The target is UPF0215 protein DRO36_06620 from Candidatus Bathyarchaeota, or possibly one domain of it.

Target sequence: MVKVLAVEDGSFKADFPLRRRGKNKAFLVCVLVEDFRVEEVFLSYVTVDGLDATKRLAEILKRIKKKLDVVLLASVAYAGFNLIDPIKIHEEFGFPVLVVNPKKPNEEAVKLALKKHFNDWEKRLKIIQKVGKSSPLKIGEDKTVYVYSFGLPPEEAEKLLRRLTVFGGRPEPLRVADLIARGLGFAC

Starting binder sequence: MDYSKLTPEEYIELMKEQAREFSDSDGRLDPRGYQAFIEINKIIRDESLSPAERLERASELKAEALSQ

Here is the predicted structure of the unmutated complex.
Amino acid sequence: MVKVLAVEDGSFKADFPLRRRGKNKAFLVCVLVEDFRVEEVFLSYVTVDGLDATKRLAEILKRIKKKLDVVLLASVAYAGFNLIDPIKIHEEFGFPVLVVNPKKPNEEAVKLALKKHFNDWEKRLKIIQKVGKSSPLKIGEDKTVYVYSFGLPPEEAEKLLRRLTVFGGRPEPLRVADLIARGLGFAC
Amino acid sequence: MDYSKLTPEEYIELMKEQAREFSDSDGRLDPRGYQAFIEINKIIRDESLSPAERLERASELKAEALSQ
Repeated sequence: MVKVLAVEDGSFKADFPLRRRGKNKAFLVCVLVEDFRVEEVFLSYVTVDGLDATKRLAEILKRIKKKLDVVLLASVAYAGFNLIDPIKIHEEFGFPVLVVNPKKPNEEAVKLALKKHFNDWEKRLKIIQKVGKSSPLKIGEDKTVYVYSFGLPPEEAEKLLRRLTVFGGRPEPLRVADLIARGLGFAC
Repeated sequence: MDYSKLTPEEYIELMKEQAREFSDSDGRLDPRGYQAFIEINKIIRDESLSPAERLERASELKAEALSQ
């Protein structure tokens, strides 16, 4: 039985109800999946462009009494540039952490955006830089994703991600979490 | 039930229950059923629709998704 926590945010775009009401928050949605079955859904709130996302994920992980086979992230950046530090999560909890990005990161564009918008851009950039370089992985038909792995060798991460991918070149737990987070963002 | 008054926590519990309803015998979530679930939840909270219109459209989408 494969136990997965998939982590998504509700979009922080201005047309979402939480953003339109002048609240500087976005939802953080974590879906616990066991052999594709949705077992639990956890909700937290993160500050748009803040620095609290790692802490909020850690709080959710402390509530989970099951040993996880993997924590799946679709990005390092949540709710704008609120960064989840996958290394810190792996070190604190001992679970493998995989970041599965559908696009190759553009490091220069990220640095430019950080410098333009944040006084603490160097602090944020250091978190991104220590995550390192992604590894390309062909997953599904003609799809390449870009993977950062913490706590799993590359070949084991590939095997796990292929096992978890049912449709469209995206691991099923992340697809489910995205659907739930999008629904929440439009509804609430 | 008045879906327009669900808290985020109540919505999450509803979505968990609905995701299980749309799961196959192996526990896998049916993509079409789950997509319909998301659209139904948008309709339930659409204040431009009357309560009767919300219920009618939500029922049609659920019936269509489950007929497969």

Every structure and effect described here is a prediction, and none rests on a binding measurement.

The binder's Arg20, in its first helix, hydrogen bonds to the backbone of the target's Val38 and Glu39. True or false: with R20Q, the binder is predicted to bind less well than the starting design. False; it is predicted to bind better, and the mutation is kept. Gln20 retains only the bond to Val38. A neutral amide may serve this strand edge well enough, with less flexibility to give up than arginine.

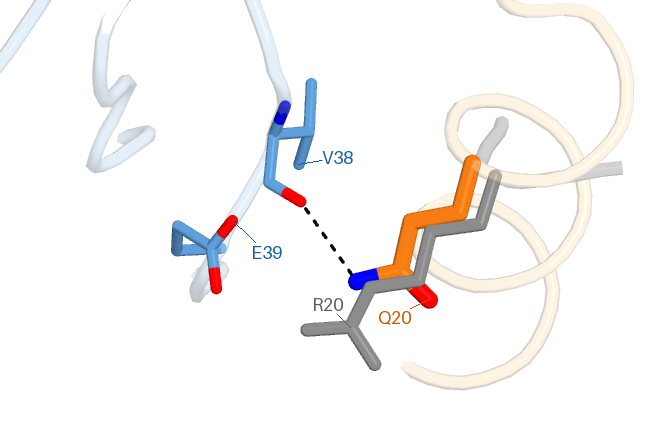
R20Q beside the target's Val38 and Glu39, with the old side chain in gray, the new one in orange and target residues in blue. These views use one predicted model apiece and draw its polar contacts as dashes; only those that persist from model to model count as bonds in the text.

Asp26, in the loop between the binder's first two helices, only grazes the target's Phe36. Could D26A cost the binder some of its grip? Yes, the predicted grip loosens sharply, and the mutant has no reliable docked position. So faint a contact cannot explain this. Aspartate often stabilizes turns by bonding to nearby backbone, so it may be holding the loop in shape.

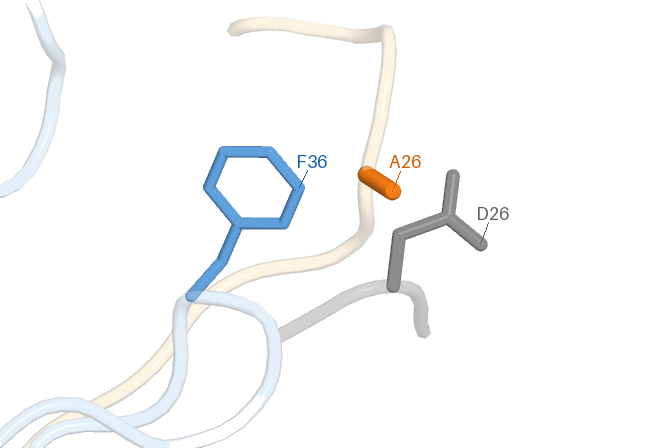
D26A, overlaid on the earlier design's pose, near the target's Phe36.

Ile12, in the binder's first helix, rests against the target's Val41, Leu43 and Leu184. What consequence does I12F have for binding? Predicted binding becomes much weaker, and the placement of the binder is uncertain. Phenylalanine is hydrophobic like this patch, but its rigid ring is probably too large to fit.

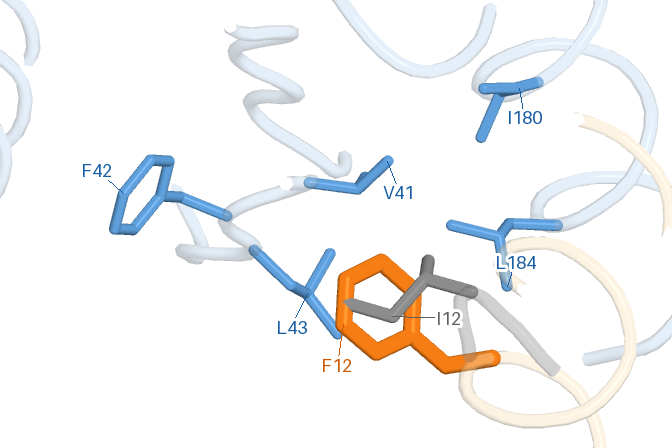
I12F among the target's Val41, Phe42, Leu43, Ile180 and Leu184.

The binder's Gln20 hydrogen bonds to the backbone of the target's Val38. Is the Q20E mutant a poorer binder than the best design so far? Yes, it is predicted to be far poorer, with no dependable binding arrangement. Glutamate has nearly the same shape as glutamine but cannot donate a hydrogen bond to a backbone carbonyl. It also brings negative charge near the target's Glu39 and Glu40, and either difference could matter.

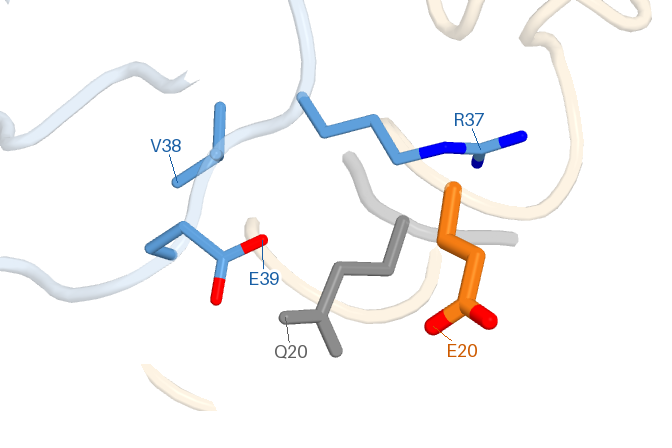
Q20E beside the target's Arg37, Val38 and Glu39.

Phe37, in the binder's second helix, leans on the target's Leu179. True or false: with F37M, the binder no longer binds as well as the best design so far. False; predicted binding improves, and Met37 is carried forward. It still meets Leu179, while the binder's Ile38 loses that contact and its Tyr11 gains a hydrogen bond to the backbone of the target's Leu184. Flexible methionine may mold to the target helix more easily than a ring does.

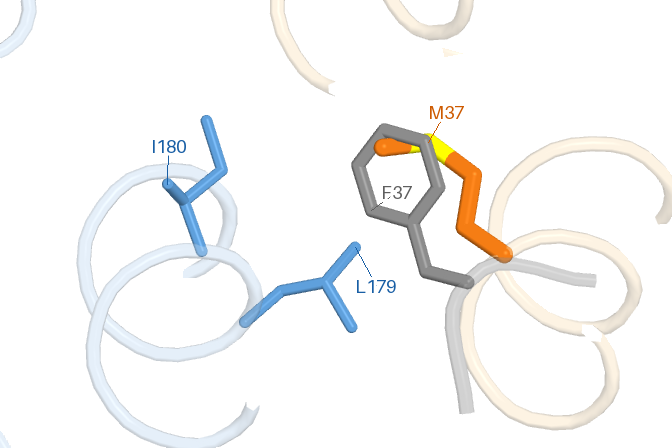
F37M with the target's Leu179 and Ile180.

The binder's Ile12 now touches the target's Val41 and Leu43. Could I12L cost the binder some of its grip? No, the predicted grip stays about as before, and isoleucine remains in place. Leu12 keeps both contacts and adds the target's Phe42, while the binder's Tyr11 loses its bond to Leu184. Rearranging the same hydrophobic bulk seems to make little difference.

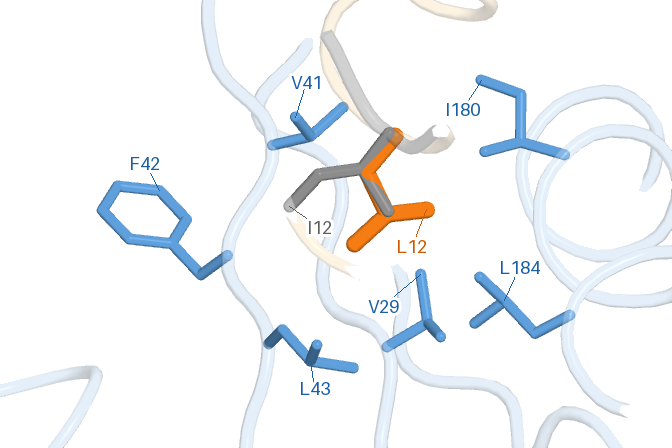
I12L among the target's Val29, Val41, Phe42, Leu43, Ile180 and Leu184.

Ala19, in the binder's first helix, sits against the target's Val38. What does A19Q do to binding? Binding is predicted to become weaker. Gln19 touches the target's Val38 and Val176 and hydrogen bonds to the backbone of Phe36. Other contacts shift too, and the binder's Gln20 and Tyr11 both lose their bonds to the target backbone. A long polar side chain between two valines may disturb more than its new bond repays.

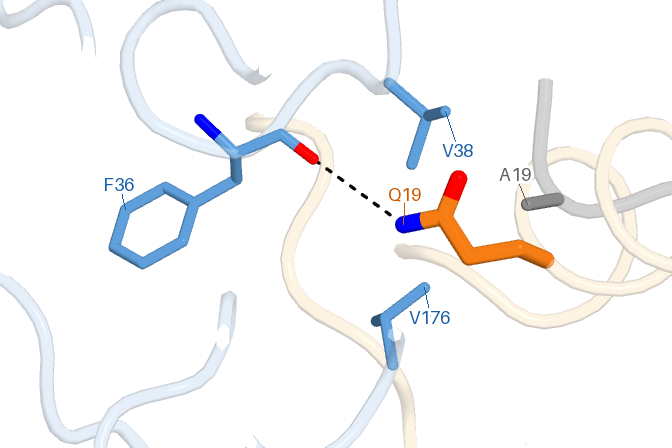
A19Q with the target's Phe36, Val38 and Val176.

Leu29, in the binder's loop, lies against the target's Val176. Is the L29Y mutant a poorer binder than the best design so far? Yes, a much poorer one in the prediction. Tyr29 still touches Val176, so the contacts do not account for the drop. Perhaps the larger ring and its polar hydroxyl sit badly in a space suited to leucine.

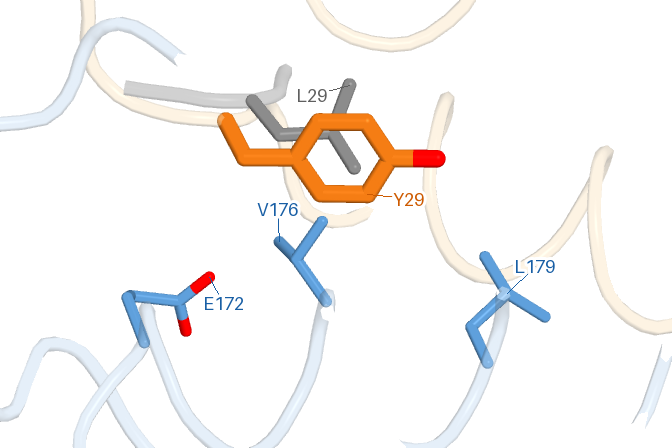
L29Y near the target's Glu172, Val176 and Leu179.

The binder's Met37 rests on the target's Leu179. True or false: with M37I, the binder falls behind the best design so far. True, it is expected to bind less well. Ile37 reaches the same leucine, which leaves the reason open. With both phenylalanine and isoleucine trailing methionine, a slender, unbranched side chain seems to fit best.

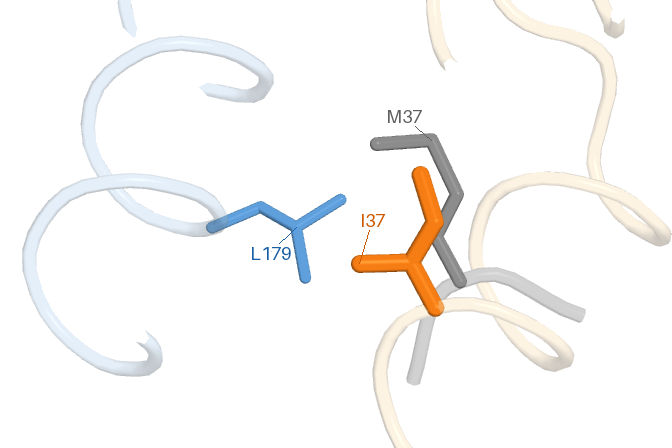
M37I beside the target's Leu179.

In the binder's loop, Asp26 brushes the target's Asp35 and Phe36, and Leu29 contacts its Val176. Could D26I and L29V together cost the binder some of its grip? Yes, the computed grip loosens greatly, and no trustworthy complex emerges. The two effects cannot be separated. Losing the aspartate was already damaging in D26A, and the shorter valine might also struggle to reach Val176.

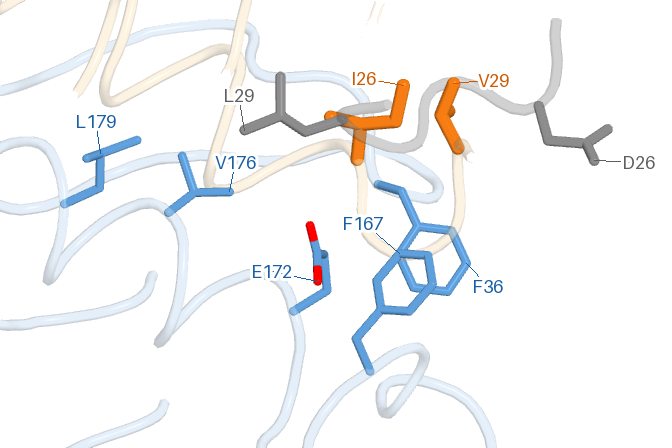
D26I and L29V, overlaid on the earlier design's pose, with the target's Phe36, Phe167, Glu172, Val176 and Leu179.

The binder's Ile12 contacts the target's Val41 and Leu43, while Asn41, in the binder's second helix, lightly touches the target's Leu179 and Gly183. What consequence do I12G and N41L have together? Modelled binding becomes far weaker, and where the binder sits is unclear. Glycine removes the whole side chain and tends to destabilize helices, while leucine could crowd the target helix. Either mutation, or both, may be responsible.

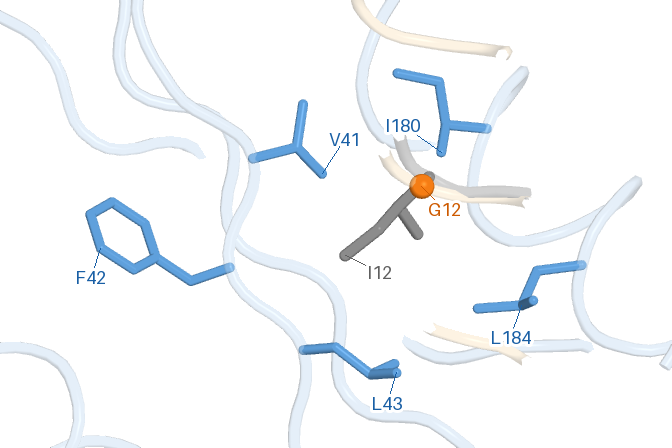
I12G, overlaid on the earlier design's pose, among the target's Val41, Phe42, Leu43, Ile180 and Leu184.

Ile44, in the binder's second helix, just reaches the target's Ala187. Is the I44F mutant a poorer binder than the best design so far? Yes, it is predicted to be far poorer. Phe44 makes fuller contact with Ala187, but the binder's Tyr11 loses its bond to Leu184. I12L shed that bond at little cost, so a likelier cause is that the ring disrupts the binder's own packing or its seating on the target.

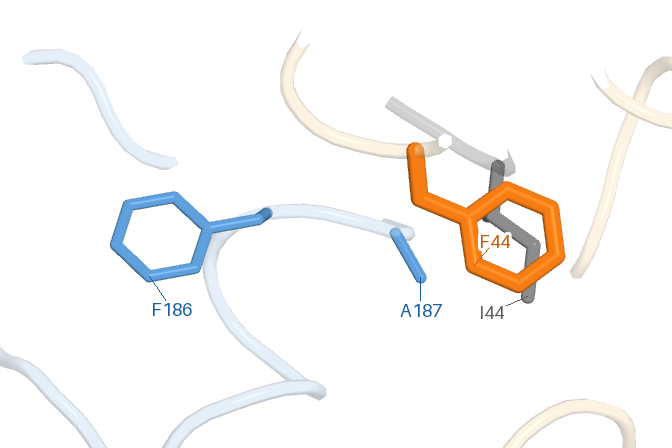
I44F near the target's Phe186 and Ala187.

The binder's Gln20 still bonds to the backbone of the target's Val38. True or false: with Q20N, the binder no longer matches the best design so far. True, predicted binding is weaker. Asn20 keeps the bond and lies against the target's Arg37 and Val38. Nearby, the binder's Lys16 trades its packing against Glu40 and Val41 for contact with Val38 and a bond to the Glu39 backbone, and its Tyr11 lets go of the Leu184 backbone. The shorter amide may pull the helix into a less favorable position.

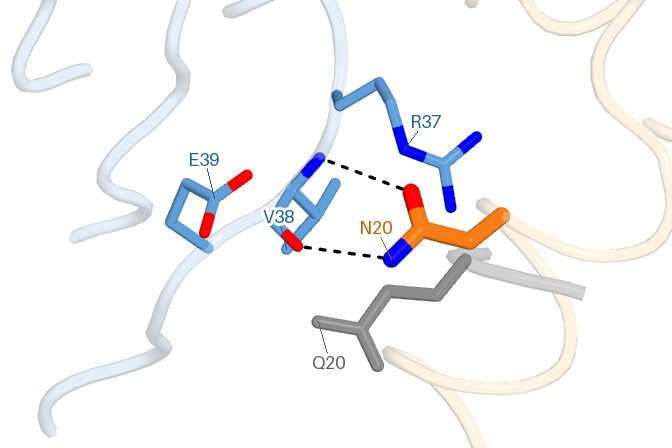
Q20N beside the target's Arg37, Val38 and Glu39.

The binder's Asp26 skims the target's Asp35 and Phe36, and its Met37 meets the target's Leu179. Could D26T with M37F cost the binder some of its grip? Yes, the predicted grip loosens a great deal. Thr26 has no lasting contact with the target, while Phe37 still meets Leu179. The binder's Arg28 leaves the target's Phe36 and Val166, although its Asp24 gains a salt bridge to Arg37 and its Tyr34 reaches Val176. Restoring phenylalanine undoes an earlier gain, and a reshaped loop plausibly adds to the loss.

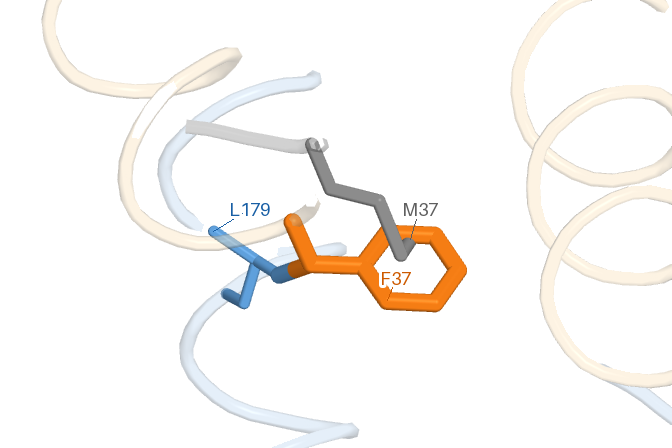
M37F beside the target's Leu179.

The binder's Ile12 remains against the target's Val41 and Leu43. What consequence does I12A have for binding? Predicted binding becomes stronger, and this mutant is now the best design so far. Ala12 contacts the target's Leu184 instead. The binder's Met15 gains contact with Gly183 and its Lys16 with Val38, though its Tyr11 loses the bond to Leu184. A small side chain probably lets the helix settle closer, which fits the loss with phenylalanine and the tie with leucine. Unlike glycine, alanine also supports a helix well.

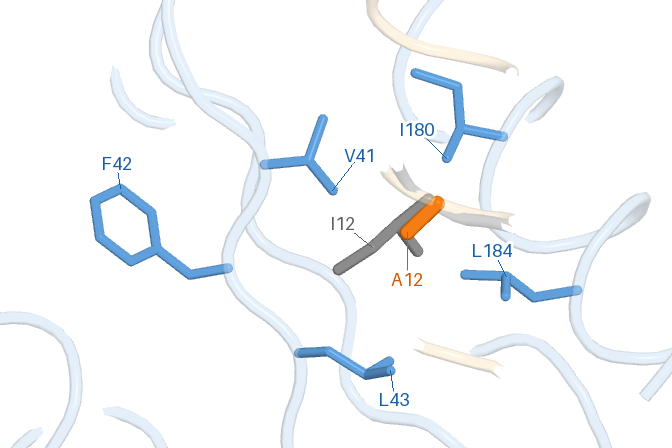
I12A among the target's Val41, Phe42, Leu43, Ile180 and Leu184.

Pro8, at the start of the binder's first helix, touches the target's Phe27 and Cys188. Is the P8L mutant a poorer binder than the best design so far? Yes, the prediction makes it much poorer. Leu8 spreads across the target's Phe27, Leu43, Ser44 and Tyr45. The binder's Ala12 moves from Leu184 toward Val41 and Leu43, and its Met15 loses Gly183. The larger side chain seems to shift the helix, undoing contacts that came with I12A.

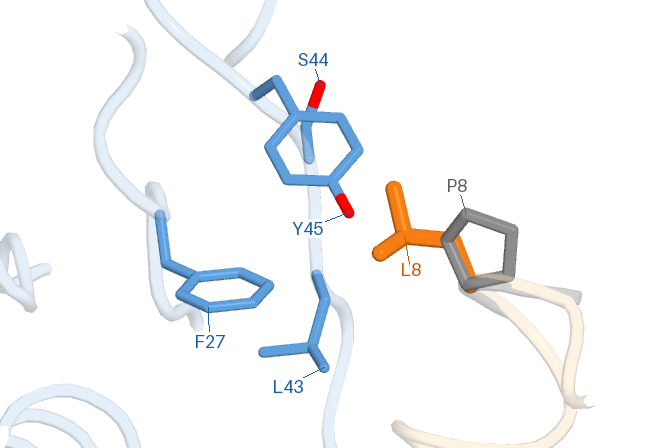
P8L, with the earlier binder overlaid on the new pose, near the target's Phe27, Leu43, Ser44 and Tyr45.

The binder's Pro8 lies against the target's Phe27 and Cys188, and its Ala19 against Val38. True or false: with P8S and A19V, the binder no longer binds as well as the best design so far. False; it is predicted to bind better, and both mutations are kept. Ser8 retains Phe27, and Val19 spans Val38 and Val176, while the binder's Leu29 gives up Val176. The backbone of the binder's Ser25 gains a hydrogen bond to the target's Arg37, and its Arg45 gains one to the Gly183 backbone. Serine stays compact, and valine may suit the hydrophobic gap better than glutamine did, but neither was tested alone.

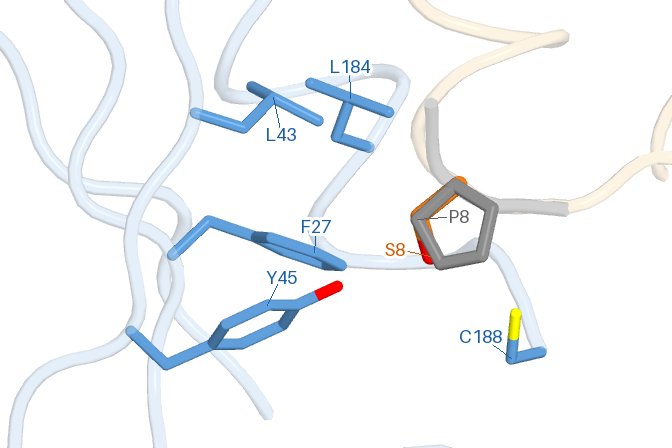
P8S near the target's Phe27, Leu43, Tyr45, Leu184 and Cys188.

Arg28, in the binder's loop, lies along the target's Phe36 and Val166. Could R28L cost the binder some of its grip? Yes, the modelled grip loosens. Leu28 keeps both contacts and adds the target's Glu172, so lost packing is no explanation. Arginine may do better because it offers a nonpolar stem along with a positive tip suited to water and to the acidic residues nearby.

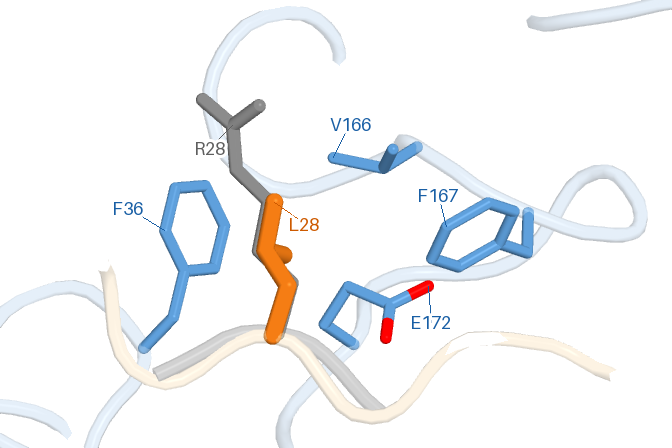
R28L with the target's Phe36, Val166, Phe167 and Glu172.

The best design overall carries P8S, I12A, A19V, R20Q and F37M. It is predicted to bind far better than the starting design, with a confidently modelled interface.

Final binder sequence: MDYSKLTSEEYAELMKEQVQEFSDSDGRLDPRGYQAMIEINKIIRDESLSPAERLERASELKAEALSQ

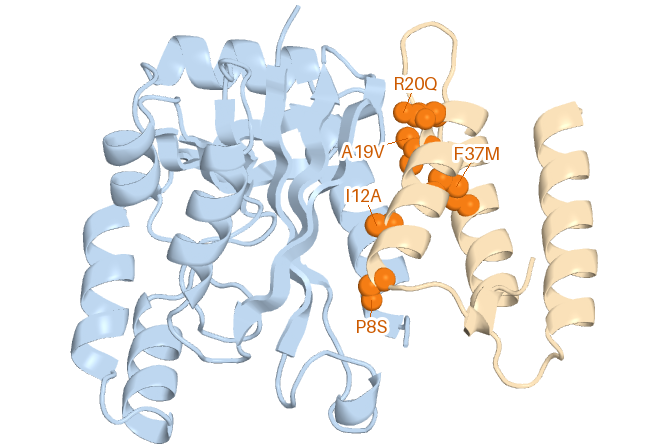
The final complex, with the target in pale blue, the binder in pale orange and side chains that differ from the start as orange spheres.

For this target, the predictions favor a close fit to the largely hydrophobic surface between the strand residues from Val38 to Leu43 and the helix from Val176 to Leu184. The binder's first helix covers it, with small residues at positions 8 and 12, Tyr11 against the target's Leu184, Met15 against Ile180 and Gly183, and Lys16 along the strand. Valine at binder position 19 bridges the target's Val38 and Val176, though it shares its credit with Ser8. At position 20, glutamine does best of the residues tried, apparently offering a neutral hydrogen bond donor of suitable length to the Val38 backbone.

In the binder's loop, the predictions favor keeping Arg28, Leu29 and Asp26, the last despite its scant contact with the target. In the second helix they favor flexible methionine at position 37, which joins Tyr34 on the target's Leu179. The binder's Pro31 meets the target's Phe167, and its Arg45 bonds to the backbone of Gly183 and Phe186, though neither was varied.

The predictions argue against aromatic rings at binder positions 12, 29, 37 and 44, leucine at 8 or 28, isoleucine at 37, glutamine at 19, and an acidic or shortened side chain at 20. Several mutants that add contacts are predicted to bind worse, so the favored side chain is generally one that fits without displacing its neighbors.